The target is Gp25 from Voetvirus.

Target sequence: MTTSDVAHRAVLFCKQNCGPCELTKEFVFAIRPQLTEYLTIMQKENHSALVEAYDLNLYPTLLVVDEYGHELQKIIGGKNVREHLVNILNTIRYNRNT

Starting nanobody binder, numbered sequentially along the chain: DVQLVESGGGSVQAGGSLRLSCAASGRTVSDMAIAWFRQAPGKEREFVVAIFDALEITSYADSVKGRFTISVDNAKDTVYLQMNSLKPEDTAVYYCAAGPRISRRSGGYDYWGLGTQVTVSS

Predicted structure:
Amino acid sequence: MTTSDVAHRAVLFCKQNCGPCELTKEFVFAIRPQLTEYLTIMQKENHSALVEAYDLNLYPTLLVVDEYGHELQKIIGGKNVREHLVNILNTIRYNRNT
Amino acid sequence: DVQLVESGGGSVQAGGSLRLSCAASGRTVSDMAIAWFRQAPGKEREFVVAIFDALEITSYADSVKGRFTISVDNAKDTVYLQMNSLKPEDTAVYYCAAGPRISRRSGGYDYWGLGTQVTVSS
């Protein structure tokens, strides 16, 4: 089953003192609110339980989960996130509205 | 290292309402999957509802949709289950559980409370 079939939510994990994280957050702020309502931005320093549960080691990382919280995809690196994020959010929006 | 304490159980007439609480300590409730299960005498423990607040995920068993509502108070590290339009078949011990992901199976949860009794009279 592909990530796009069941994707429910995306979480962008960032860390302190991370240039690629800041560029990626700037990109997110330019996206329409109707899409970013399916995205949460988190600082790893405040979410150690999630960092452990999803084995998050590199930042920024976009985590895509299904309606149970199962990991469907990790997208690692700011450039990779910026390349895929809008498509991922459109897919989530479609899944949750149909 | 997570402790869960249920409260709010009691007796009520059919059609009535109750609100259950699950107070957590040890970890932030929003960063875990939190579920309610229930067990009636002579039956297996059954899934009622789960929430993973940080991920904005909720999942209800079909038998309670529209009647039960789960919510989180992060300031109090407490999860609430509002139970409306109660039926005698809702009579059970209700257990709060916590784990890394939402599951409809009890085995998906690592931490459990001791339960609170809900009794619905016809």

All structures and binding effects described here come from computation rather than measurement.

## Design 1

For aspartate 31 to leucine with isoleucine 102 to tryptophan, the predicted binding verdict is strongly unfavorable. In the starting binder, which is the reference, Asp31 in CDR1 hydrogen-bonds to target His47 and lies against Leu50, while Ile102 in CDR3 rests on target Tyr68 and shares a backbone hydrogen bond with it. Leucine cannot make a side-chain hydrogen bond, and tryptophan adds considerable bulk. The variant has no reliable placement, so neither explanation can be checked.

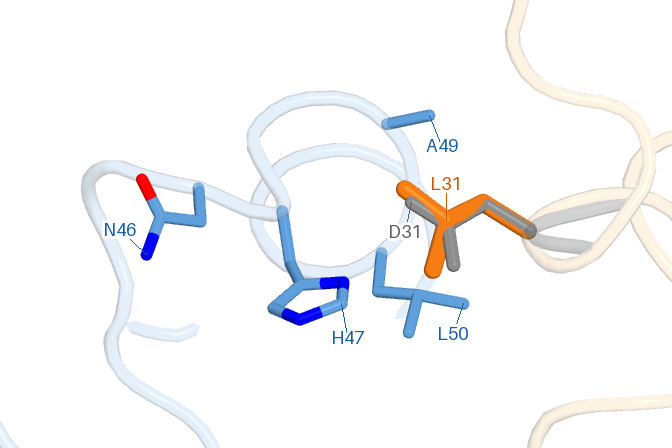
Aspartate 31 to leucine, overlaid on the reference pose near target Asn46, His47, Ala49 and Leu50, with the old side chain gray, the new one orange and target residues blue. Each close-up shows one of several predicted models, with close polar atoms joined by dashes; only those that persist from model to model count as bonds in the text.

## Design 2

With aspartate 31 to histidine and isoleucine 102 to threonine, modelled target engagement is greatly reduced. Histidine removes the negative charge beside target His47, and threonine offers Tyr68 less nonpolar surface. Either could matter, but the binding position is unresolved.

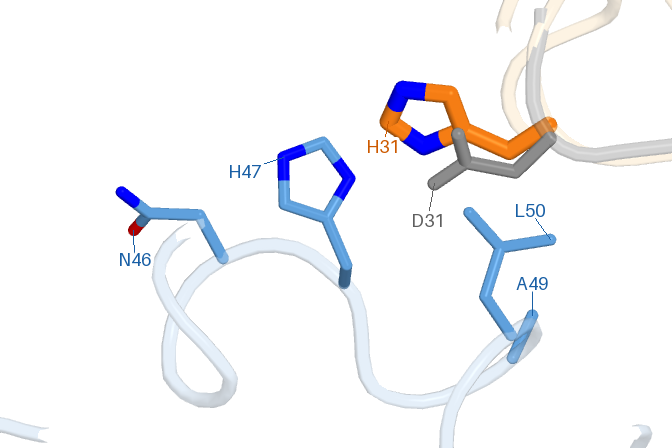
Aspartate 31 to histidine, with target His47 and Leu50.

## Design 3

The variant with alanine 54 to isoleucine and isoleucine 57 to histidine is predicted to bind much more weakly. In the reference CDR2, Ala54 only grazes target Thr40, Met42 and Leu50, whereas Ile57 sits against His8 and Glu67. Added bulk at the first site or polarity at the second may spoil the fit, though no dependable pose emerges.

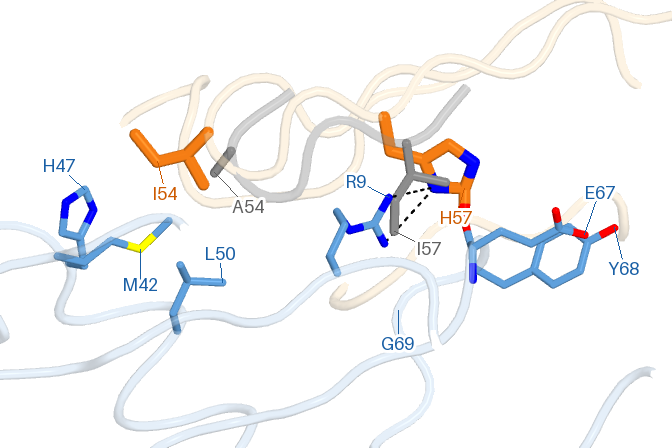
Isoleucine 57 to histidine and alanine 54 to isoleucine, with target Met42, Leu50 and Glu67.

## Design 4

Given isoleucine 57 to threonine and isoleucine 102 to leucine, the binder is expected to bind far worse. Threonine shortens the side chain against target His8 and Glu67, and leucine moves the branch point beside Tyr68. Although both mutations are modest, the binder's placement becomes uncertain.

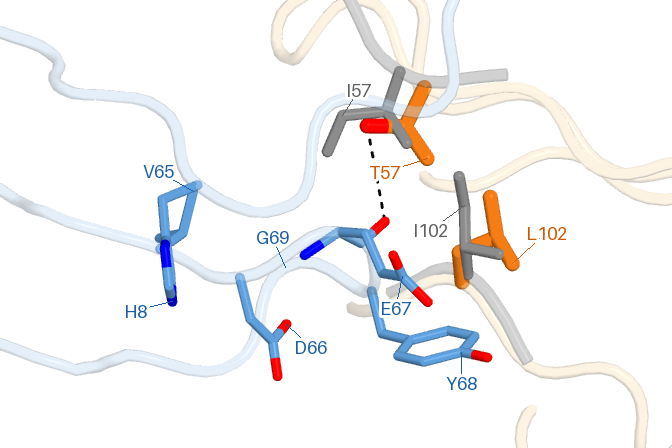
Isoleucine 57 to threonine and isoleucine 102 to leucine, with target His8, Glu67 and Tyr68.

## Design 5

For alanine 54 to glycine with arginine 101 to threonine, the computed interface is far poorer. The reference's Arg101, in CDR3, hydrogen-bonds to the backbone of target Ala53 and extends across Tyr54, Gly69 and His70. Thr101 reaches only His70, touching it and forming a hydrogen bond, and binder Gly54 merely brushes target Met42. Binder Arg27 gains contact with target Ala49, which apparently cannot offset the lost coverage.

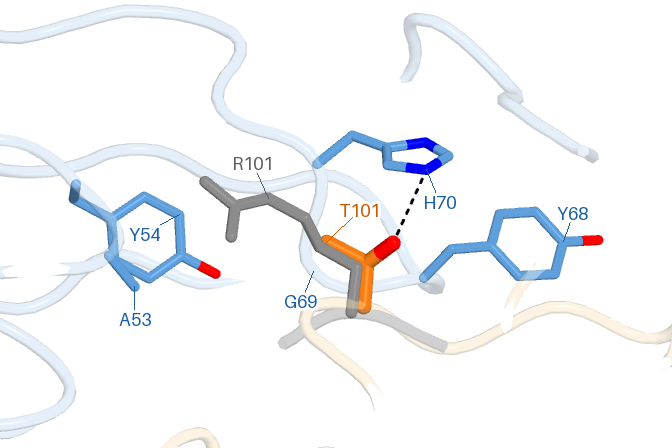
Arginine 101 to threonine, with target Ala53, Tyr54, Gly69 and His70.

## Design 6

For isoleucine 57 to serine with arginine 101 to glycine, the predicted verdict is strongly unfavorable. Both mutations strip away side-chain surface, one from target His8 and Glu67 and the other from Tyr54, Gly69 and His70. That loss plausibly explains why no clear binding mode remains.

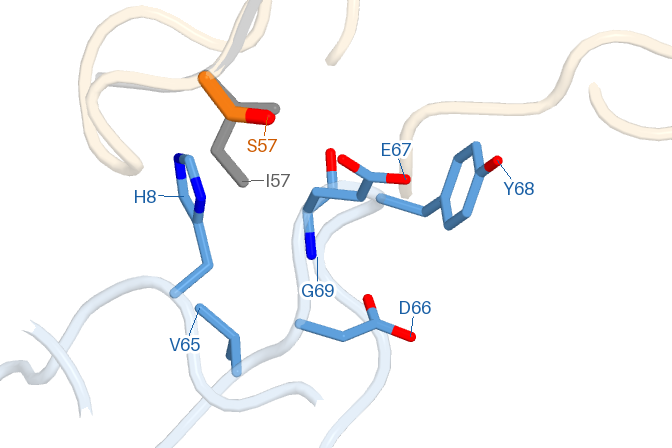
Isoleucine 57 to serine, overlaid on the reference pose near target His8 and Glu67.

## Design 7

With phenylalanine 52 to valine and glutamate 56 to threonine, both in CDR2, modelled engagement is reduced. Val52 lacks the ring's contact with target Leu50, and Thr56 trades a salt bridge with target Arg9 for a backbone hydrogen bond. Binder Leu55 now meets Leu50 and hydrogen-bonds to Arg9 through its backbone. Binder Ile57 shifts from target His8 to Arg9, and binder Arg101 leaves target His70. These rearrangements seem not to make up for the losses.

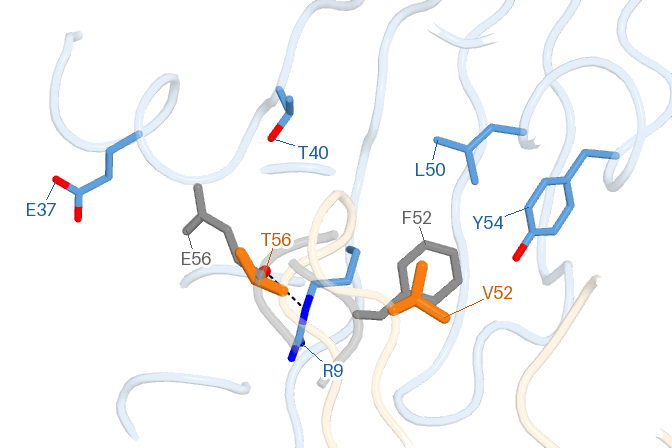
Glutamate 56 to threonine and phenylalanine 52 to valine, with target Arg9 and Leu50.

## Design 8

The variant with isoleucine 57 to lysine and arginine 101 to valine is predicted to bind much more weakly. Lysine could in principle pair with target Glu67, but no trustworthy pose supports this. Valine is probably too short to span target Tyr54 and His70.

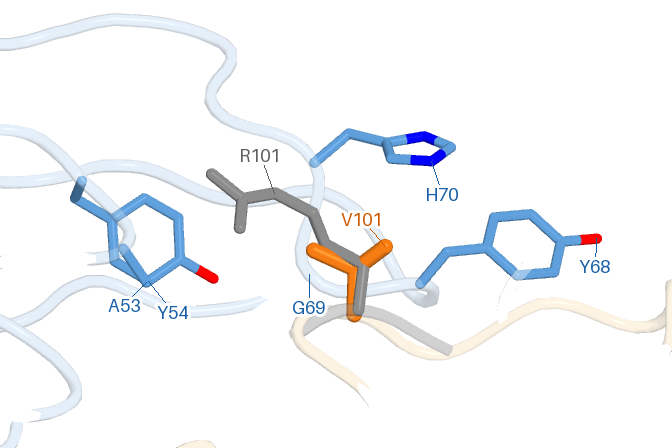
Arginine 101 to valine, overlaid on the reference pose near target Tyr54, Gly69 and His70.

## Design 9

Given isoleucine 57 to proline and arginine 101 to glycine, the binder is expected to bind far worse. Proline constrains the backbone near target His8 and Glu67, while glycine leaves nothing to cover Tyr54. The complex is too uncertain to separate these effects.

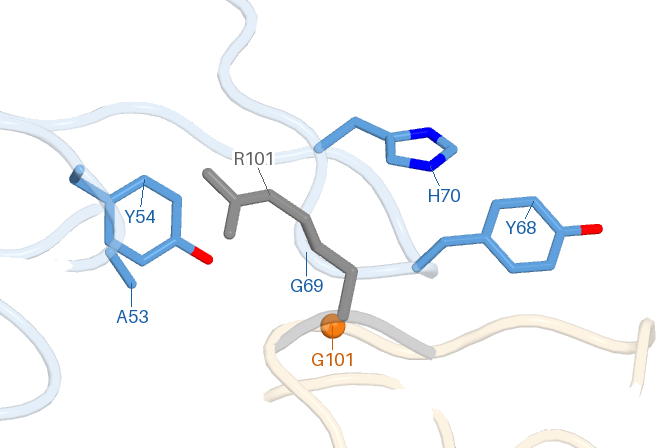
Arginine 101 to glycine, overlaid on the reference pose near target Tyr54, Gly69 and His70.

## Design 10

For isoleucine 57 to tyrosine with arginine 101 to isoleucine, the computed interface is far poorer. Tyrosine may crowd target His8 and Glu67, and isoleucine lacks arginine's reach and flat end. Again the binder finds no settled position.

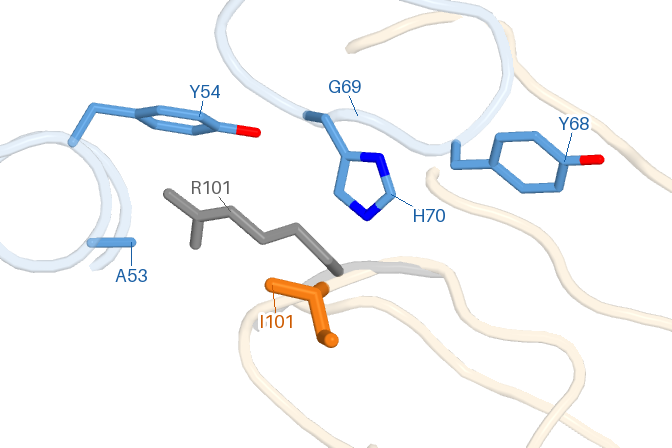
Arginine 101 to isoleucine, overlaid on the reference pose near target Tyr54, Gly69 and His70.

## Design 11

For methionine 32 to tyrosine with arginine 101 to phenylalanine, the predicted verdict is favorable. Met32 in CDR1 has no lasting target contact, whereas Tyr32 lies against target Ala49. Phe101 gives up the hydrogen bond to target Ala53 but still covers Tyr54, Gly69 and His70, suggesting that this patch needs a broad, flat partner more than a charge. Binder Leu55 also gains a backbone hydrogen bond to target Arg9. The two mutations cannot be credited separately, and both pass into the new reference.

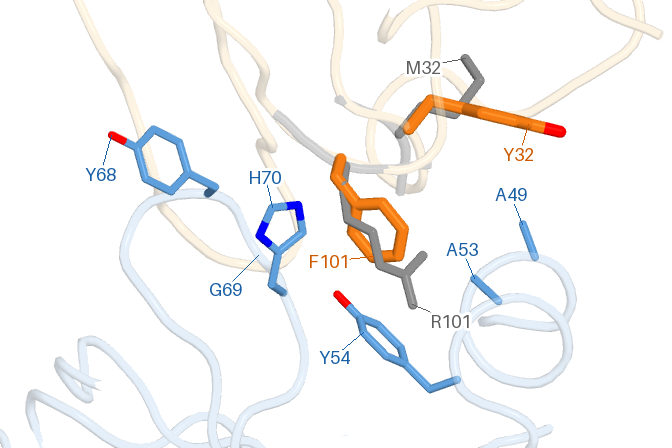
Arginine 101 to phenylalanine and methionine 32 to tyrosine, with target Ala49, Tyr54, Gly69 and His70.

## Design 12

With threonine 28 to lysine and arginine 104 to histidine, modelled engagement is improved. Neither original residue engages the target consistently. Lys28 in CDR1 is long enough to hydrogen-bond to the backbone of target Asn46, and His104 in CDR3 skims target Tyr68. The bond from binder Leu55 to target Arg9 disappears. The lysine's bond is a plausible but unisolated source of the gain, and this design becomes the reference.

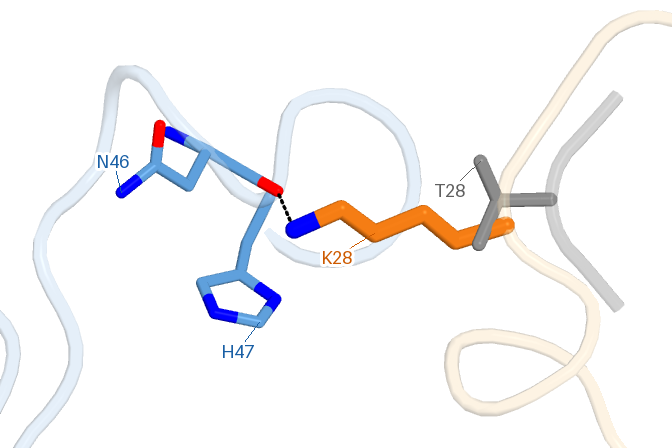
Threonine 28 to lysine, with target Asn46 and His47.

## Design 13

The variant with phenylalanine 101 to leucine and isoleucine 102 to phenylalanine is predicted to bind much more weakly. It removes the ring from target Tyr54, Gly69 and His70 and adds one where Ile102 meets Tyr68. No credible pose results. Both sites stay hydrophobic, so shape probably matters here.

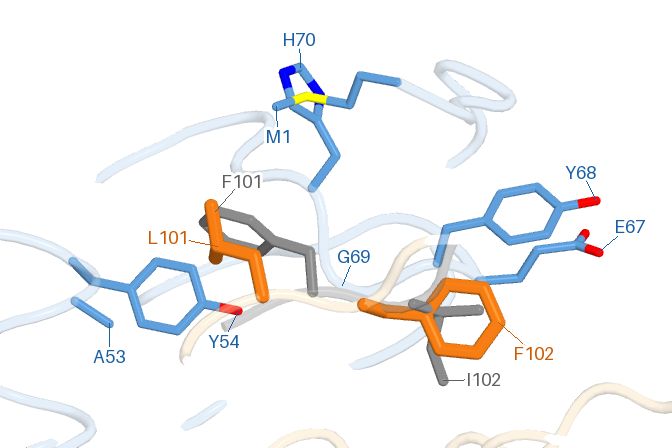
Phenylalanine 101 to leucine and isoleucine 102 to phenylalanine, with target Tyr54, Tyr68 and His70.

## Design 14

Given lysine 28 to asparagine and phenylalanine 101 to glutamine, the binder is expected to bind far worse. The shorter Asn28 hydrogen-bonds to target Ser48 instead of the Asn46 backbone. Gln101 keeps target Gly69 and His70 but loses Tyr54. Binder Leu55 regains its backbone bond to target Arg9, apparently without compensating.

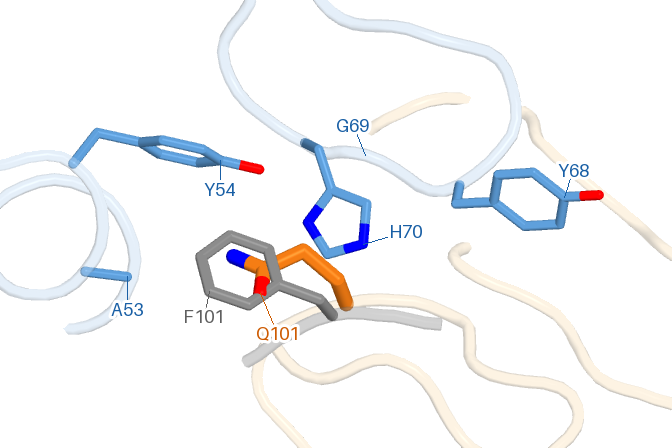
Phenylalanine 101 to glutamine, with target Tyr54, Gly69 and His70.

## Design 15

For phenylalanine 52 to leucine with proline 100 to lysine, the computed interface is better. Pro100 in CDR3 hardly reaches target Ala53, whereas Lys100 lies against it, probably using its long hydrocarbon stem. Leu52 loses contact with target Leu50, so that contact appears dispensable here, and the salt bridge lost in design 7 becomes a likelier cause of that earlier decline. Both mutations join the reference.

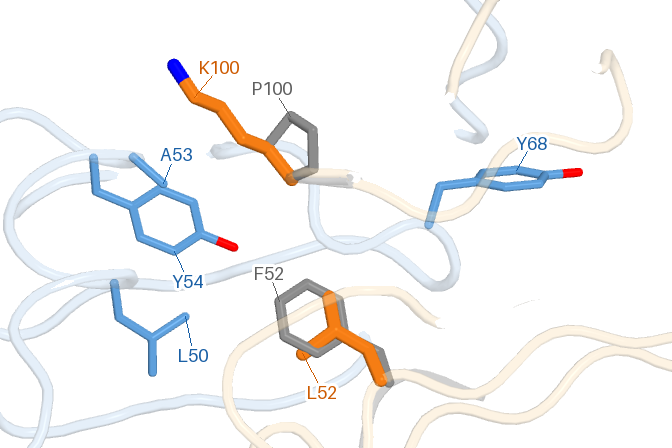
Phenylalanine 52 to leucine and proline 100 to lysine, with target Leu50 and Ala53.

## Design 16

For lysine 100 to isoleucine with histidine 104 to valine, the predicted verdict is strongly unfavorable. Ile100 touches target Ala49 as well as Ala53, and Val104 shares a backbone hydrogen bond with target Tyr68. The binder shifts, bringing its Leu55 against target Tyr54 and its Ile57 and Ser59 against Tyr68. However, binder Phe101 leaves target Tyr54, Gly69 and His70 entirely, which likely outweighs the new contacts.

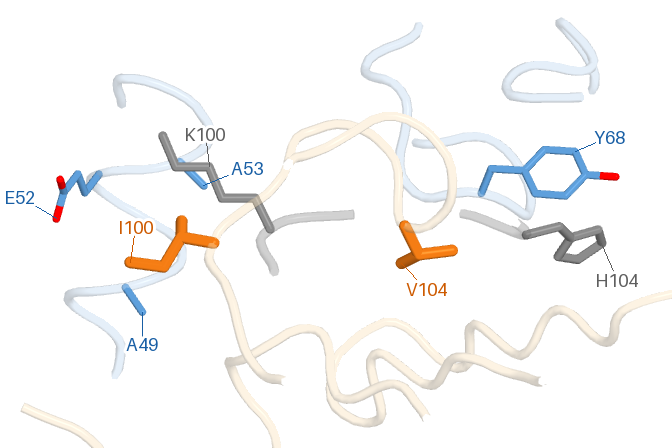
Lysine 100 to isoleucine and histidine 104 to valine, with target Ala49, Ala53 and Tyr68.

## Design 17

With isoleucine 57 to tyrosine and histidine 104 to valine, modelled engagement is greatly reduced. A large ring replaces the isoleucine against target His8 and Glu67, and the histidine that skims Tyr68 is gone. Each mutation has already appeared in a poorly ranked design, and without a firm pose neither can be singled out.

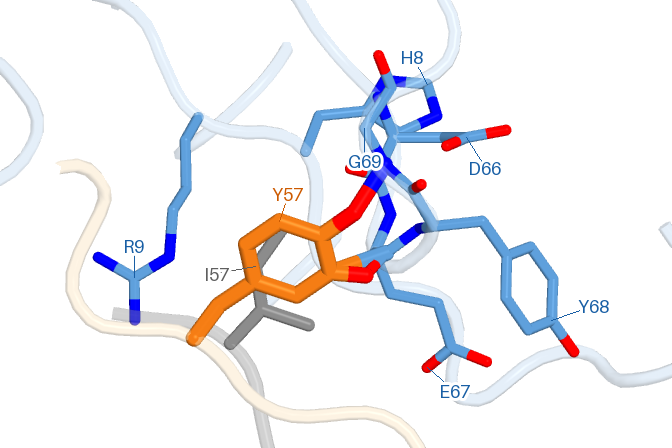
Isoleucine 57 to tyrosine, with target His8, Glu67 and Tyr68.

## Design 18

The variant with aspartate 31 to glutamine and phenylalanine 101 to tyrosine is predicted to bind much more weakly. Gln31 loses the hydrogen bond to target His47 and the contacts with His47 and Leu50, only grazing Ala49. Tyr101 keeps target Gly69 and His70 but not Tyr54, so an aromatic ring does not guarantee the fit. Binder Lys28, Tyr32 and Lys100 also lose their partners. Binder Ala54 and Leu55 move onto target Leu50, and the Leu55 backbone bonds to target Arg9, but this seems a poor exchange.

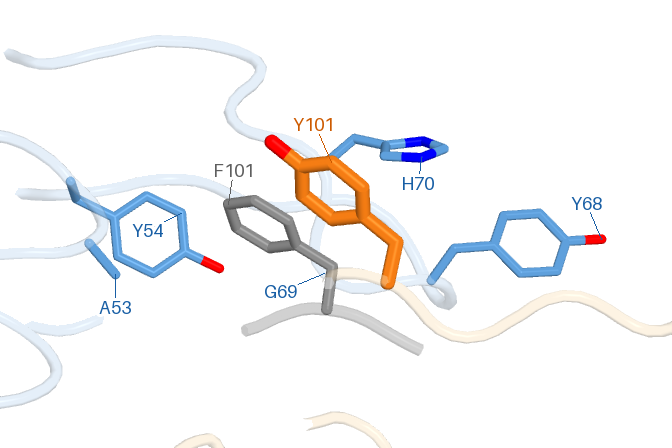
Phenylalanine 101 to tyrosine, with target Tyr54, Gly69 and His70.

## Design 19

Given aspartate 31 to glutamate and glutamate 56 to glycine, the binder is expected to bind worse. Glu31 still touches target His47 and Leu50 and now reaches Ala49, but it hydrogen-bonds to the Ala49 and Leu50 backbone instead of His47. Gly56 cannot form the salt bridge with target Arg9 and scarcely contacts it. Binder Leu55 gains its backbone bond to Arg9, and binder His104 settles against target Tyr68. As in design 7, the decline accompanies loss of the salt bridge, although the altered bonding at position 31 may contribute.

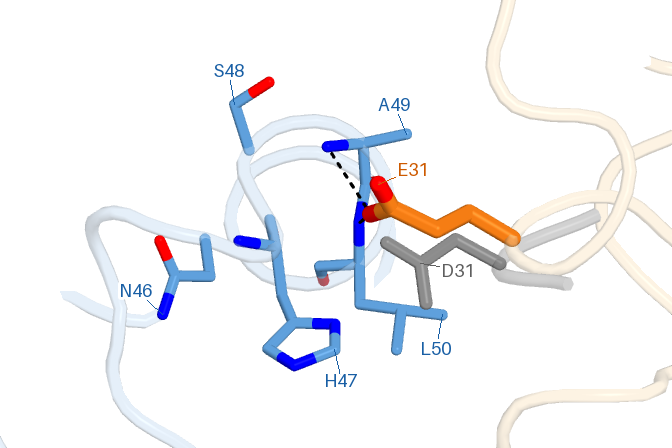
Aspartate 31 to glutamate, with target His47, Ala49 and Leu50.

## Final design and target preferences

Design 15 is the best overall, with a confidently modelled interface and predicted binding far better than that of the starting binder. It carries threonine 28 to lysine, methionine 32 to tyrosine, phenylalanine 52 to leucine, proline 100 to lysine, arginine 101 to phenylalanine and arginine 104 to histidine.

Final sequence: DVQLVESGGGSVQAGGSLRLSCAASGRKVSDYAIAWFRQAPGKEREFVVAILDALEITSYADSVKGRFTISVDNAKDTVYLQMNSLKPEDTAVYYCAAGKFISHRSGGYDYWGLGTQVTVSS

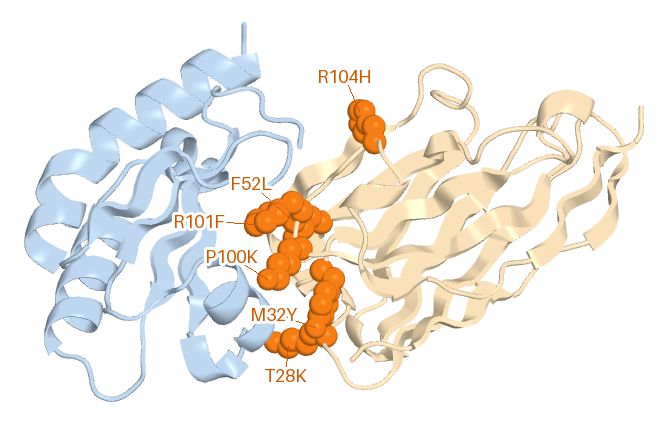
The whole final complex, with the target pale blue, the binder pale orange and side chains that differ from the start as orange spheres.

Because every design changes two residues, preferences at single positions are inferences. In CDR3, the predictions favor phenylalanine at 101 across target Tyr54, Gly69 and His70, isoleucine at 102 against Tyr68 with its backbone hydrogen bond, and a long lysine at 100 against Ala53. In CDR1, they favor a lysine donor at 28 for the target Asn46 backbone, a short acid at 31 for His47, and tyrosine at 32 against Ala49. In CDR2, they favor glutamate at 56 paired with target Arg9 and isoleucine at 57 against His8 and Glu67. Binder Leu52 and His104 are retained but make little direct contact.

The predictions disfavor replacing binder Asp31, Glu56, Ile57 or Ile102, and disfavor small, aliphatic or neutral polar side chains at 101, including tyrosine. They also disfavor new contacts gained at the cost of the Arg9 salt bridge or of position 101's hold on target Tyr54.